Editing a nanobody against a bacterial YbjN domain protein

The starting design is a 125-residue nanobody that sits against its target, a bacterial YbjN domain-containing protein, through its CDR2 and CDR3 loops. Every structure and outcome here is predicted by computation, and none has been measured.

Target sequence: MEHPPATPEQLDVAEALLVGWLEREQVDNPAVASVERDTTHDRRWYVRLRGEEREFFSALFTLGQRTLSFDSYYLPAPLENHGQFYAHLLRRNRTMYGGSFNIGPEDAIYITGQHPVHTLTEVDLDRMLGSLYAWVEQSFRTALRLGFGSHFTPPPAPDASA

Starting nanobody: QVQLVESGGGLVQAGGSLRLSCAASGSTFSNYGFGWYRQAPGKQRELVAAILSKGLTFYADSVKGRFTISRGNAKNTVYLQMNSLSVEDTAVYYCAADSLDRDLSILAPSLVEYWGQGTQVTVSS

A model of the two together, with the target as the first chain:
């Protein structure tokens, strides 16, 4: 059974919850580098994250009438080992709650997820952001190696023939 | 928000060298990865070299050993040193930039956020 779309008043309440949470996260969560409102769209925010495996990545949070969603660019389409690369991501999807790796615009890989607006709490917001951070940090090194590893050269070693 | 201006193109004889420069302005230089693309008439724009997070570099097979990408952070400028040029290197060369939030996106031309206007390189036999 589909829930009815949120009323303007319900959206205002959900927005206040989200904005208050984002303001606290920006101050209290060291993984959050910045939060910016997207002034070109209604109820949309950019959250920049800093990680250990992946130095920086961002998530776009959009508050719609039925869901709060996030959309995070992950990597471009792989240059090699396509089967192994996609299998790696599909295997990760199996254990992910509330989101997935997927192919999006320009065949780039994204992580997207969503939660119903009518049940949204700060616990859900904590889980959404924490899950996204963990999914990126746990998958990125392997994905980079599988899809792109042979196209990058470490600094040249001393000439072996000399 | 980022503006890219290429310079250093021109006419050169085969076997010669050129150094291209790309001046970047309008945003924090260290937050960006950069690349050089080229496009010959009637061909698709192709990646030549890129410099990404943590100084990781990429080179197309056709230019490895001849071209070197580097960045001068003090001058907010990206360079492409091109040595041992051949007629196959004739093209318009474009500077490209993407935020490191989208690391590796510079490797896919359809994902590139900012392009320069281009500089012509012509290699004569």
């Amino acid at each position: 059974m589909e829930h009815p779309p949120a009323t303007p008043e319900q959206l205002d309440v959900a927005e206040a919850l989200l904005v208050g949470w984002l303001e606290r996260e920006q101050v209290d969560n060291p993984a959050v580098a910045s939060v910016e409102r997207d002034t070109t769209h209604d109820r949309r925010w950019y959250v920049r994250l800093r990680g250990e495996e992946r130095e920086f990545f961002s998530a776009l949070f959009t508050l719609g009438q039925r869901t709060l969603s996030f959309d995070s660019y992950y990597l471009p389409a792989p240059l090699e080992n396509h089967g192994q690369f996609y299998a790696h991501l599909l295997r990760r999807n199996r254990t992910m709650y509330g989101g997935s790796f997927n192919i999006g615009p320009e065949d780039a890989i994204y992580i997207t997820g969503q939660h119903p607006v009518h049940t949204l709490t700060e616990v859900d917001l904590d889980r959404m952001l924490g899950s996204l951070y963990a999914w990126v940090e746990q998958s990125f090194r392997t994905a980079l190696r599988l899809g792109f590893g042979s196209h990058f050269t470490p600094p040249p070693a001393p000439d072996a023939s000399a | 928000q980022v503006q890219l201006v290429e310079s250093g193109g021109g006419l050169v004889q085969a076997g010669g060298s050129l150094r291209l420069s790309c001046a970047a302005s309008g945003s924090t230089f260290s937050n960006y990865g950069f690349g050089w693309y080229r496009q010959a008439p009637g061909k698709q724009r192709e990646l030549v070299a890129a410099i990404l997070s943590k100084g990781l570099t990429f080179y197309a097979d056709s230019v490895k050993g001849r071209f070197t990408i580097s960045r001068g952070n003090a001058k907010n400028t990206v360079y492409l040193q091109m040595n041992s040029l051949s007629v196959e290197d004739t093209a318009v060369y474009y500077c490209a930039a993407d935020s490191l939030d989208r690391d590796l996106s510079i490797l896919a031309p359809s994902l590139v956020e900012y392009w320069g206007q281009g500089t012509q390189v012509t290699v004569s036999s």

Residues are numbered sequentially along each chain, not by an antibody scheme. In CDR2, Leu52, Leu56 and Phe58 gather around target Phe152. In CDR3, Leu104 lies in a hydrophobic patch formed by target Leu75, Pro76, Leu144, Phe148 and Phe152. Binder Asp101 makes a salt bridge to target Arg48, while binder Arg102, Asp103 and Ser105 meet target Tyr73. Each step is compared with the parent, the best design so far.

What happens on changing Lys54 to Gly and Asp103 to Glu?

Result: The pair is predicted to be very damaging. Asp103 has a backbone hydrogen bond with target Tyr73, whereas the longer Glu only grazes that residue and target Arg54. Binder position 54 makes faint contact either way. The lost bond may matter, but this step does not separate the edits.

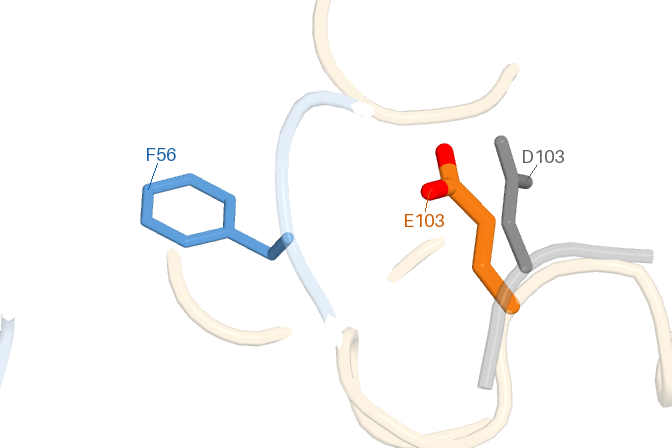
Asp103 to Glu near target Phe56, with the old side chain gray, the new one orange and the target's residues blue. These views use one predicted model apiece and draw its polar contacts as dashes; only those that persist from model to model count as bonds in the text.

What about Lys54 to Gly with Asp101 to Glu and Ser105 to Gly?

Result: This is a far poorer predicted binder. In the parent, Asp101 engages target Arg48, Arg54 and Ser58, and Ser105 rests against target Tyr73. The variant cannot be placed reliably on the target, so no new contacts reveal which edit is responsible.

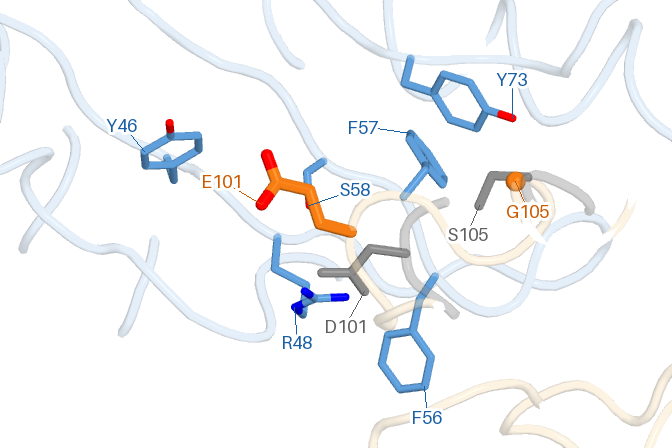
Asp101 to Glu and Ser105 to Gly, with target Arg48, Phe56, Ser58 and Tyr73.

How does Ala108 to Tyr fare?

Result: It is predicted to improve binding and becomes the parent. The small Ala hardly reaches target Pro76. Tyr lies against target Pro76 and Leu79 and hydrogen bonds to the backbone of Ala77 and Pro78. A ring with a polar tip probably suits this loop, which offers both nonpolar surface and exposed backbone. Elsewhere, binder Asn31 and Leu100 gain contacts, while Ser105 and Ser110 lose some packing.

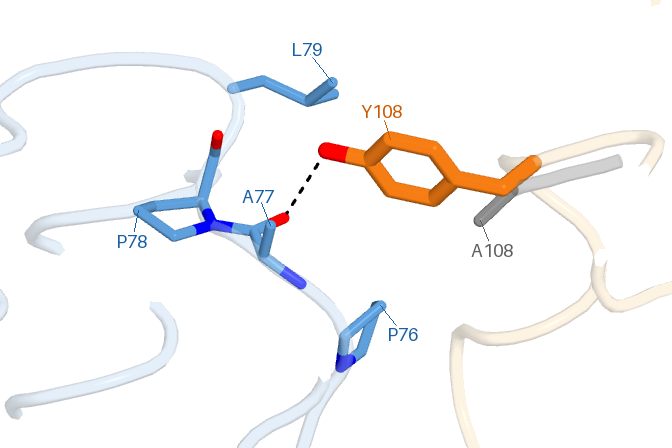
Ala108 to Tyr beside target Pro76, Ala77, Pro78 and Leu79.

What follows from Asp101 to Glu together with Glu113 to Ala?

Result: The pair comes out ahead in the prediction, and both edits are carried forward. Glu101 keeps the salt bridge to target Arg48 and the backbone bond to Arg54, and trades target Ser58 for Phe56. Binder Ser105 replaces Asp103 in hydrogen bonding to target Tyr73. Binder position 113 has no steady contact before or after. Neither edit can take sole credit, but Glu101 evidently can fit this interface.

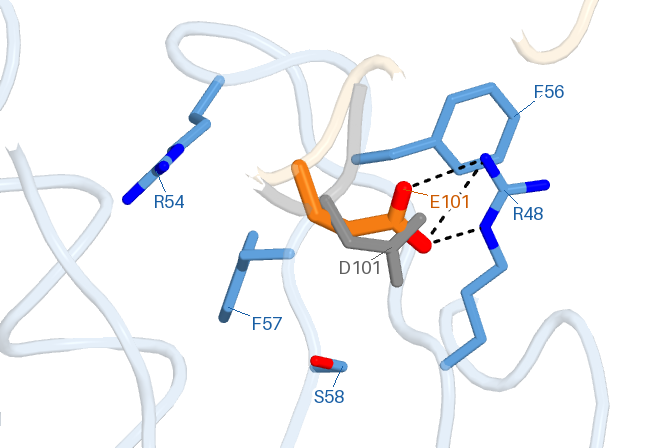
Asp101 to Glu among target Arg48, Arg54, Phe56, Phe57 and Ser58.

What do Glu101 to Asn and Arg102 to Glu do?

Result: They are predicted to impair binding severely, and no dependable complex emerges. Neutral Asn cannot keep the salt bridge to target Arg48, and the second edit reverses the charge beside target Tyr73. Either could account for the loss.

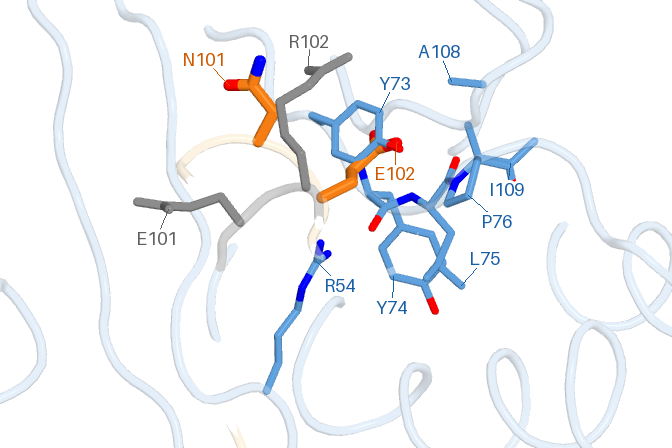
Glu101 to Asn and Arg102 to Glu, laid onto the parent's pose, with target Arg54, Tyr73, Leu75 and Pro76.

How does the design respond to Phe58 to His and Arg102 to Ile?

Result: It falls far behind in the prediction. The parent sets Phe58 against target His151 and Phe152, and Arg102 against target Tyr73. With both altered, the nanobody's placement is uncertain, and the blame cannot be divided.

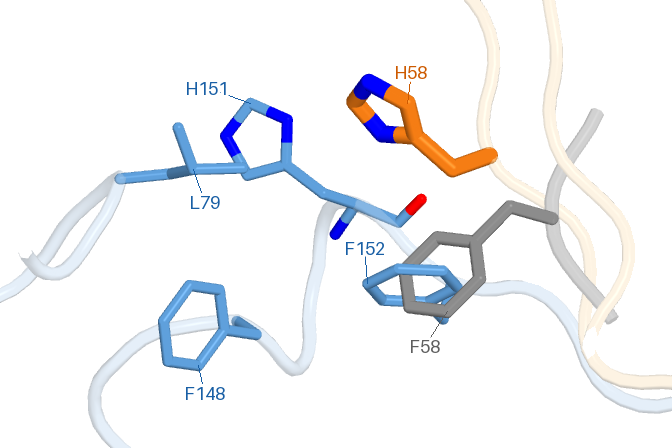
Phe58 to His, with target Leu79, Phe148, His151 and Phe152.

What does Lys54 to Gly do by itself?

Result: It gives a poorer predicted binder. In the current parent, Lys54 hydrogen bonds to the backbone of target Glu52 and lies along target Glu55. Gly retains only a backbone bond to Glu55, which suggests that the long, positive side chain is useful against this acidic loop.

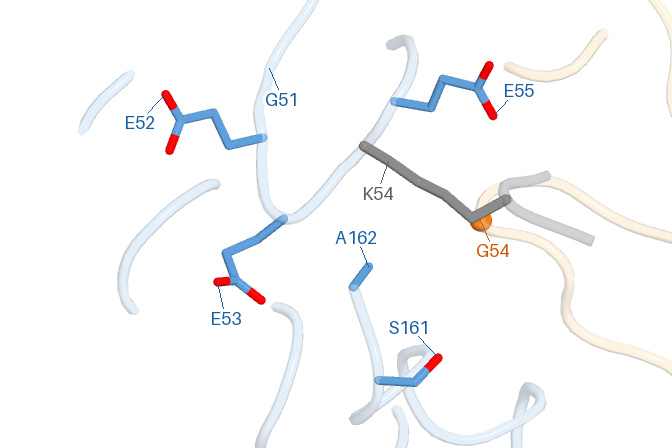
Lys54 to Gly beside target Gly51, Glu52, Glu53 and Glu55.

And Arg102 to Ala by itself?

Result: The edit is predicted to be highly damaging, leaving no reliable binding arrangement. Arg can lay its long chain and flat, charged tip against an aromatic ring such as target Tyr73, which Ala cannot. Losing Arg102 may therefore be enough to explain the earlier steps that replace it.

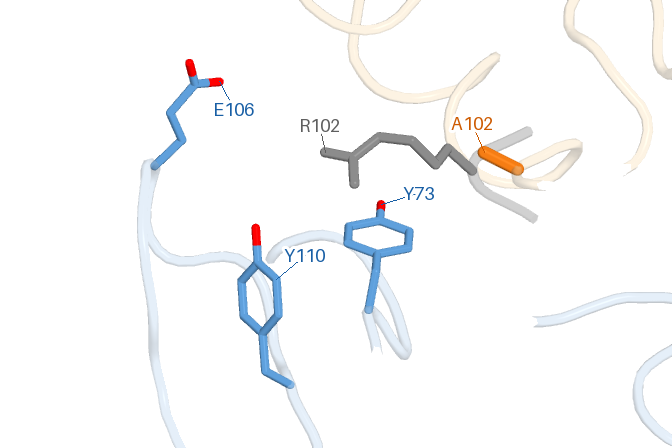
Arg102 to Ala, with target Tyr73, Glu106 and Tyr110.

What comes of Leu56 to Phe?

Result: The variant comes out behind in the prediction. Leu contacts target Phe152, while Phe also reaches target Leu144, Pro154 and Pro155. These contacts do not explain the decline, a reminder that touching more surface need not mean fitting better.

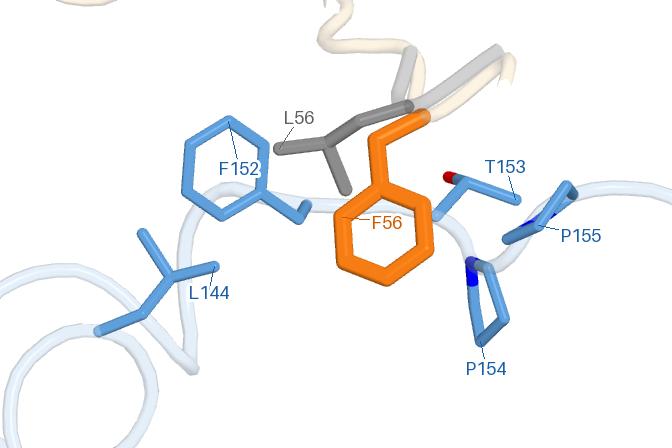
Leu56 to Phe among target Leu144, Phe152, Pro154 and Pro155.

What if Ser53 to His, Glu101 to Ser and Arg102 to Met are combined?

Result: Predicted binding is much poorer, with no trustworthy placement. The original residues contact target Glu55, Arg48 and Tyr73, respectively. Ser101 gives up the acidic group, and Met102 keeps length without charge. Both are plausible causes, though His53 could also contribute.

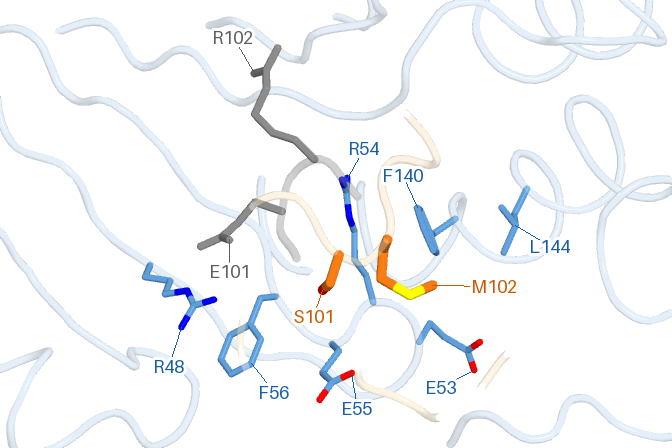
Glu101 to Ser and Arg102 to Met, laid onto the parent's pose, with target Arg48, Arg54, Glu55 and Phe56.

How do Leu107 to Ser and Leu111 to Tyr fare?

Result: Together they are predicted to impair binding. Ser107 sits more firmly against target Leu79 than Leu does, Tyr111 adds a hydrogen bond to the backbone of target Glu106, and binder Arg102 gains a salt bridge to that glutamate. However, binder Leu56 loses target Phe152, and binder Tyr108 loses target Phe148. The polar gains may not repay that lost hydrophobic contact.

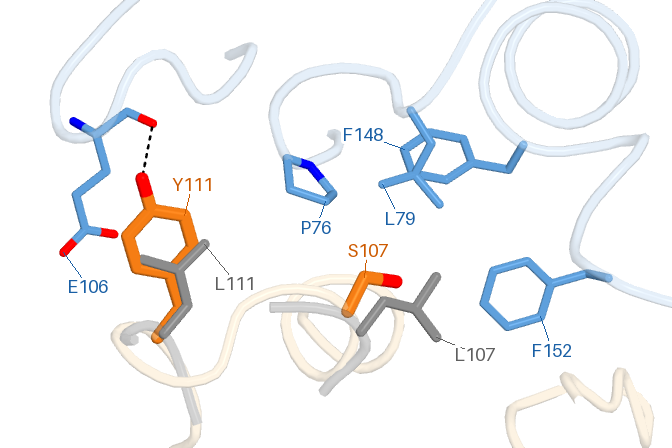
Leu107 to Ser and Leu111 to Tyr, with target Pro76, Leu79, Glu106, Phe148 and Phe152.

What happens with Gly55 to Asp, Phe58 to His and Leu100 to Lys?

Result: The combination is predicted to be advantageous and becomes the parent. Lys100 keeps Leu's contact with target Phe56 and adds a salt bridge to target Glu55. His58 stays against target His151 and Phe152 and adds a hydrogen bond to the His151 backbone. Binder position 55 has no consistent partner in either form. Adding polar bonds while preserving packing probably helps, although no edit is isolated. The outcome also points toward Arg102 to Ile as the trouble in the earlier His58 variant.

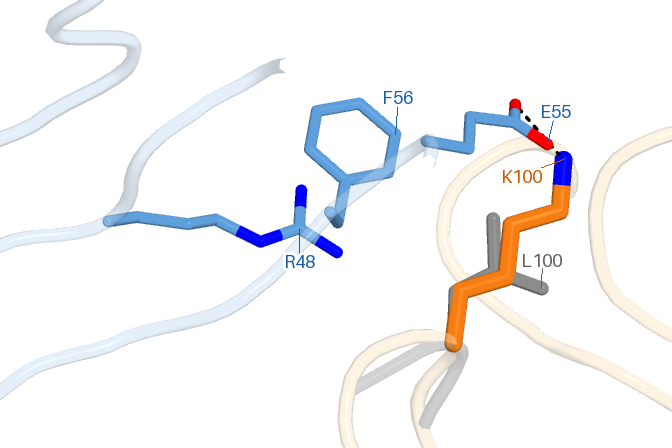
Leu100 to Lys beside target Arg48, Glu55 and Phe56.

What is the effect of Tyr108 to Trp?

Result: It comes out far behind in the prediction. Trp still contacts target Pro76, Leu79 and Phe148, but it touches target Ala77 without Tyr's hydrogen bond to the backbone. The missing hydroxyl, the bulkier ring or both may be responsible.

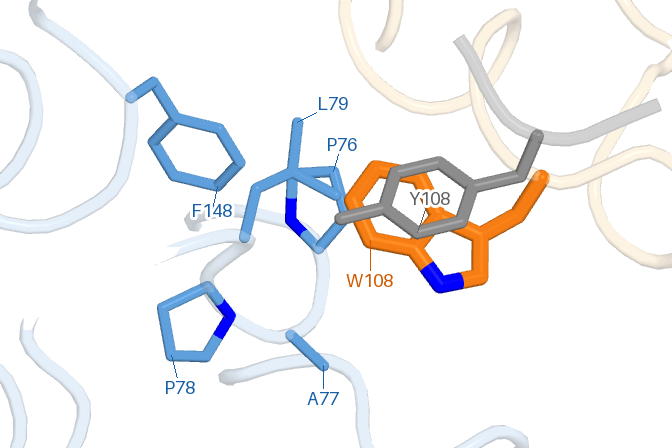
Tyr108 to Trp among target Pro76, Ala77, Pro78, Leu79 and Phe148.

How does Lys54 to Arg compare?

Result: It is predicted to be tolerated, about level with the parent, so Lys stays. Arg preserves the contacts with target Glu52 and Glu55 and adds a bond to the backbone of target Gly51, without evident benefit. Either long, positive side chain appears to serve.

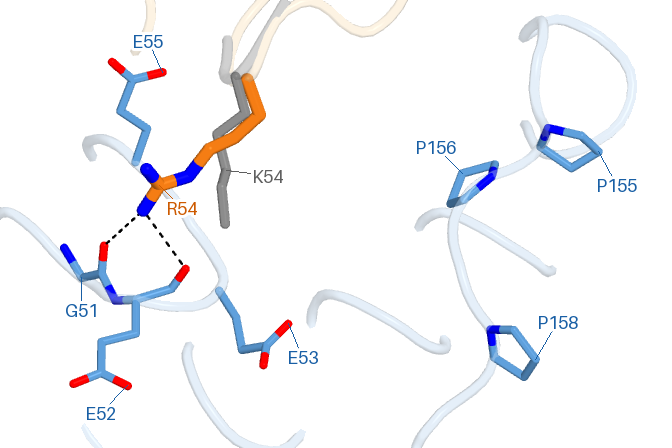
Lys54 to Arg beside target Gly51, Glu52, Glu53 and Glu55.

What about Leu56 to Met with Leu111 to His?

Result: This is a much poorer predicted binder. Met56 keeps the parent's contacts with target Leu144 and Phe152, and His111 still meets target Glu106. Binder Tyr108 again loses target Phe148, but binder Asp55 and Glu101 gain contacts, so the size of the drop is not well explained.

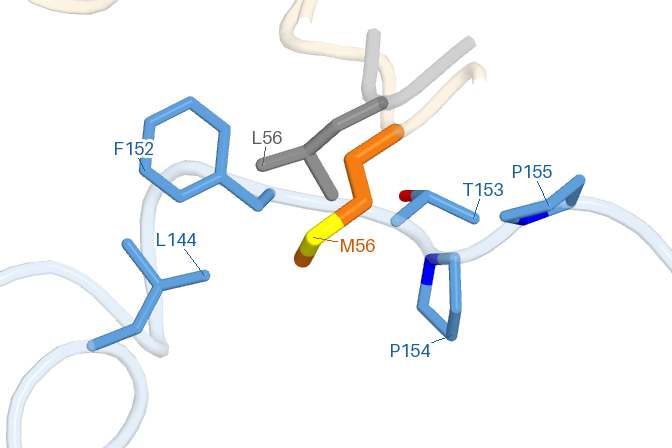
Leu56 to Met, with target Leu144, Phe152, Pro154 and Pro155.

The best design overall carries Gly55 to Asp, Phe58 to His, Leu100 to Lys, Asp101 to Glu, Ala108 to Tyr and Glu113 to Ala. It is a far better predicted binder than the start, and its interface is modelled with confidence.

Final nanobody: QVQLVESGGGLVQAGGSLRLSCAASGSTFSNYGFGWYRQAPGKQRELVAAILSKDLTHYADSVKGRFTISRGNAKNTVYLQMNSLSVEDTAVYYCAADSKERDLSILYPSLVAYWGQGTQVTVSS

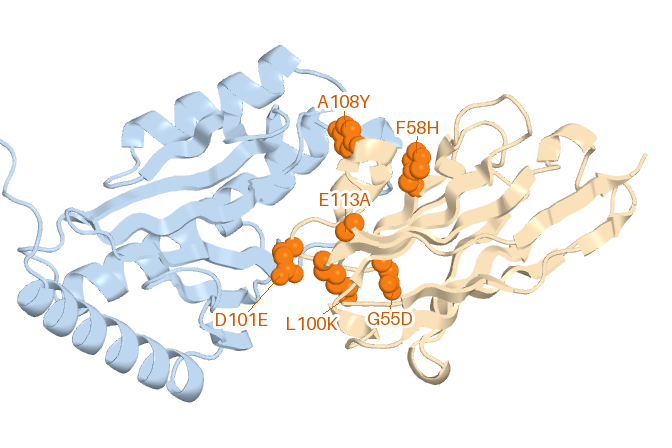
The final complex, with the target pale blue, the binder pale orange and side chains that differ from the start as orange spheres.

The predictions favor a binder that covers the hydrophobic surface around target Pro76, Leu144, Phe148 and Phe152 and makes polar bonds along its edges. Binder Leu52, Leu56, Leu104 and Leu107 supply that cover, although Leu52 and Leu104 are never varied. The strongest single-edit evidence supports Arg at binder position 102, against target Tyr73, and Tyr at 108, where it can both pack and bond to the target's backbone.

Around these, the predictions favor complementary charges: Lys or Arg at binder position 54 by the acidic loop, and an acidic residue at 101 facing target Arg48. Binder Lys100 and His58 also appear well suited, though their support comes from a combined step. Avoid replacing Arg102, stripping position 54 to Gly, or enlarging position 108 to Trp or 56 to Phe, and be wary of combinations that replace binder Leu111 or give up contact with target Phe148 and Phe152.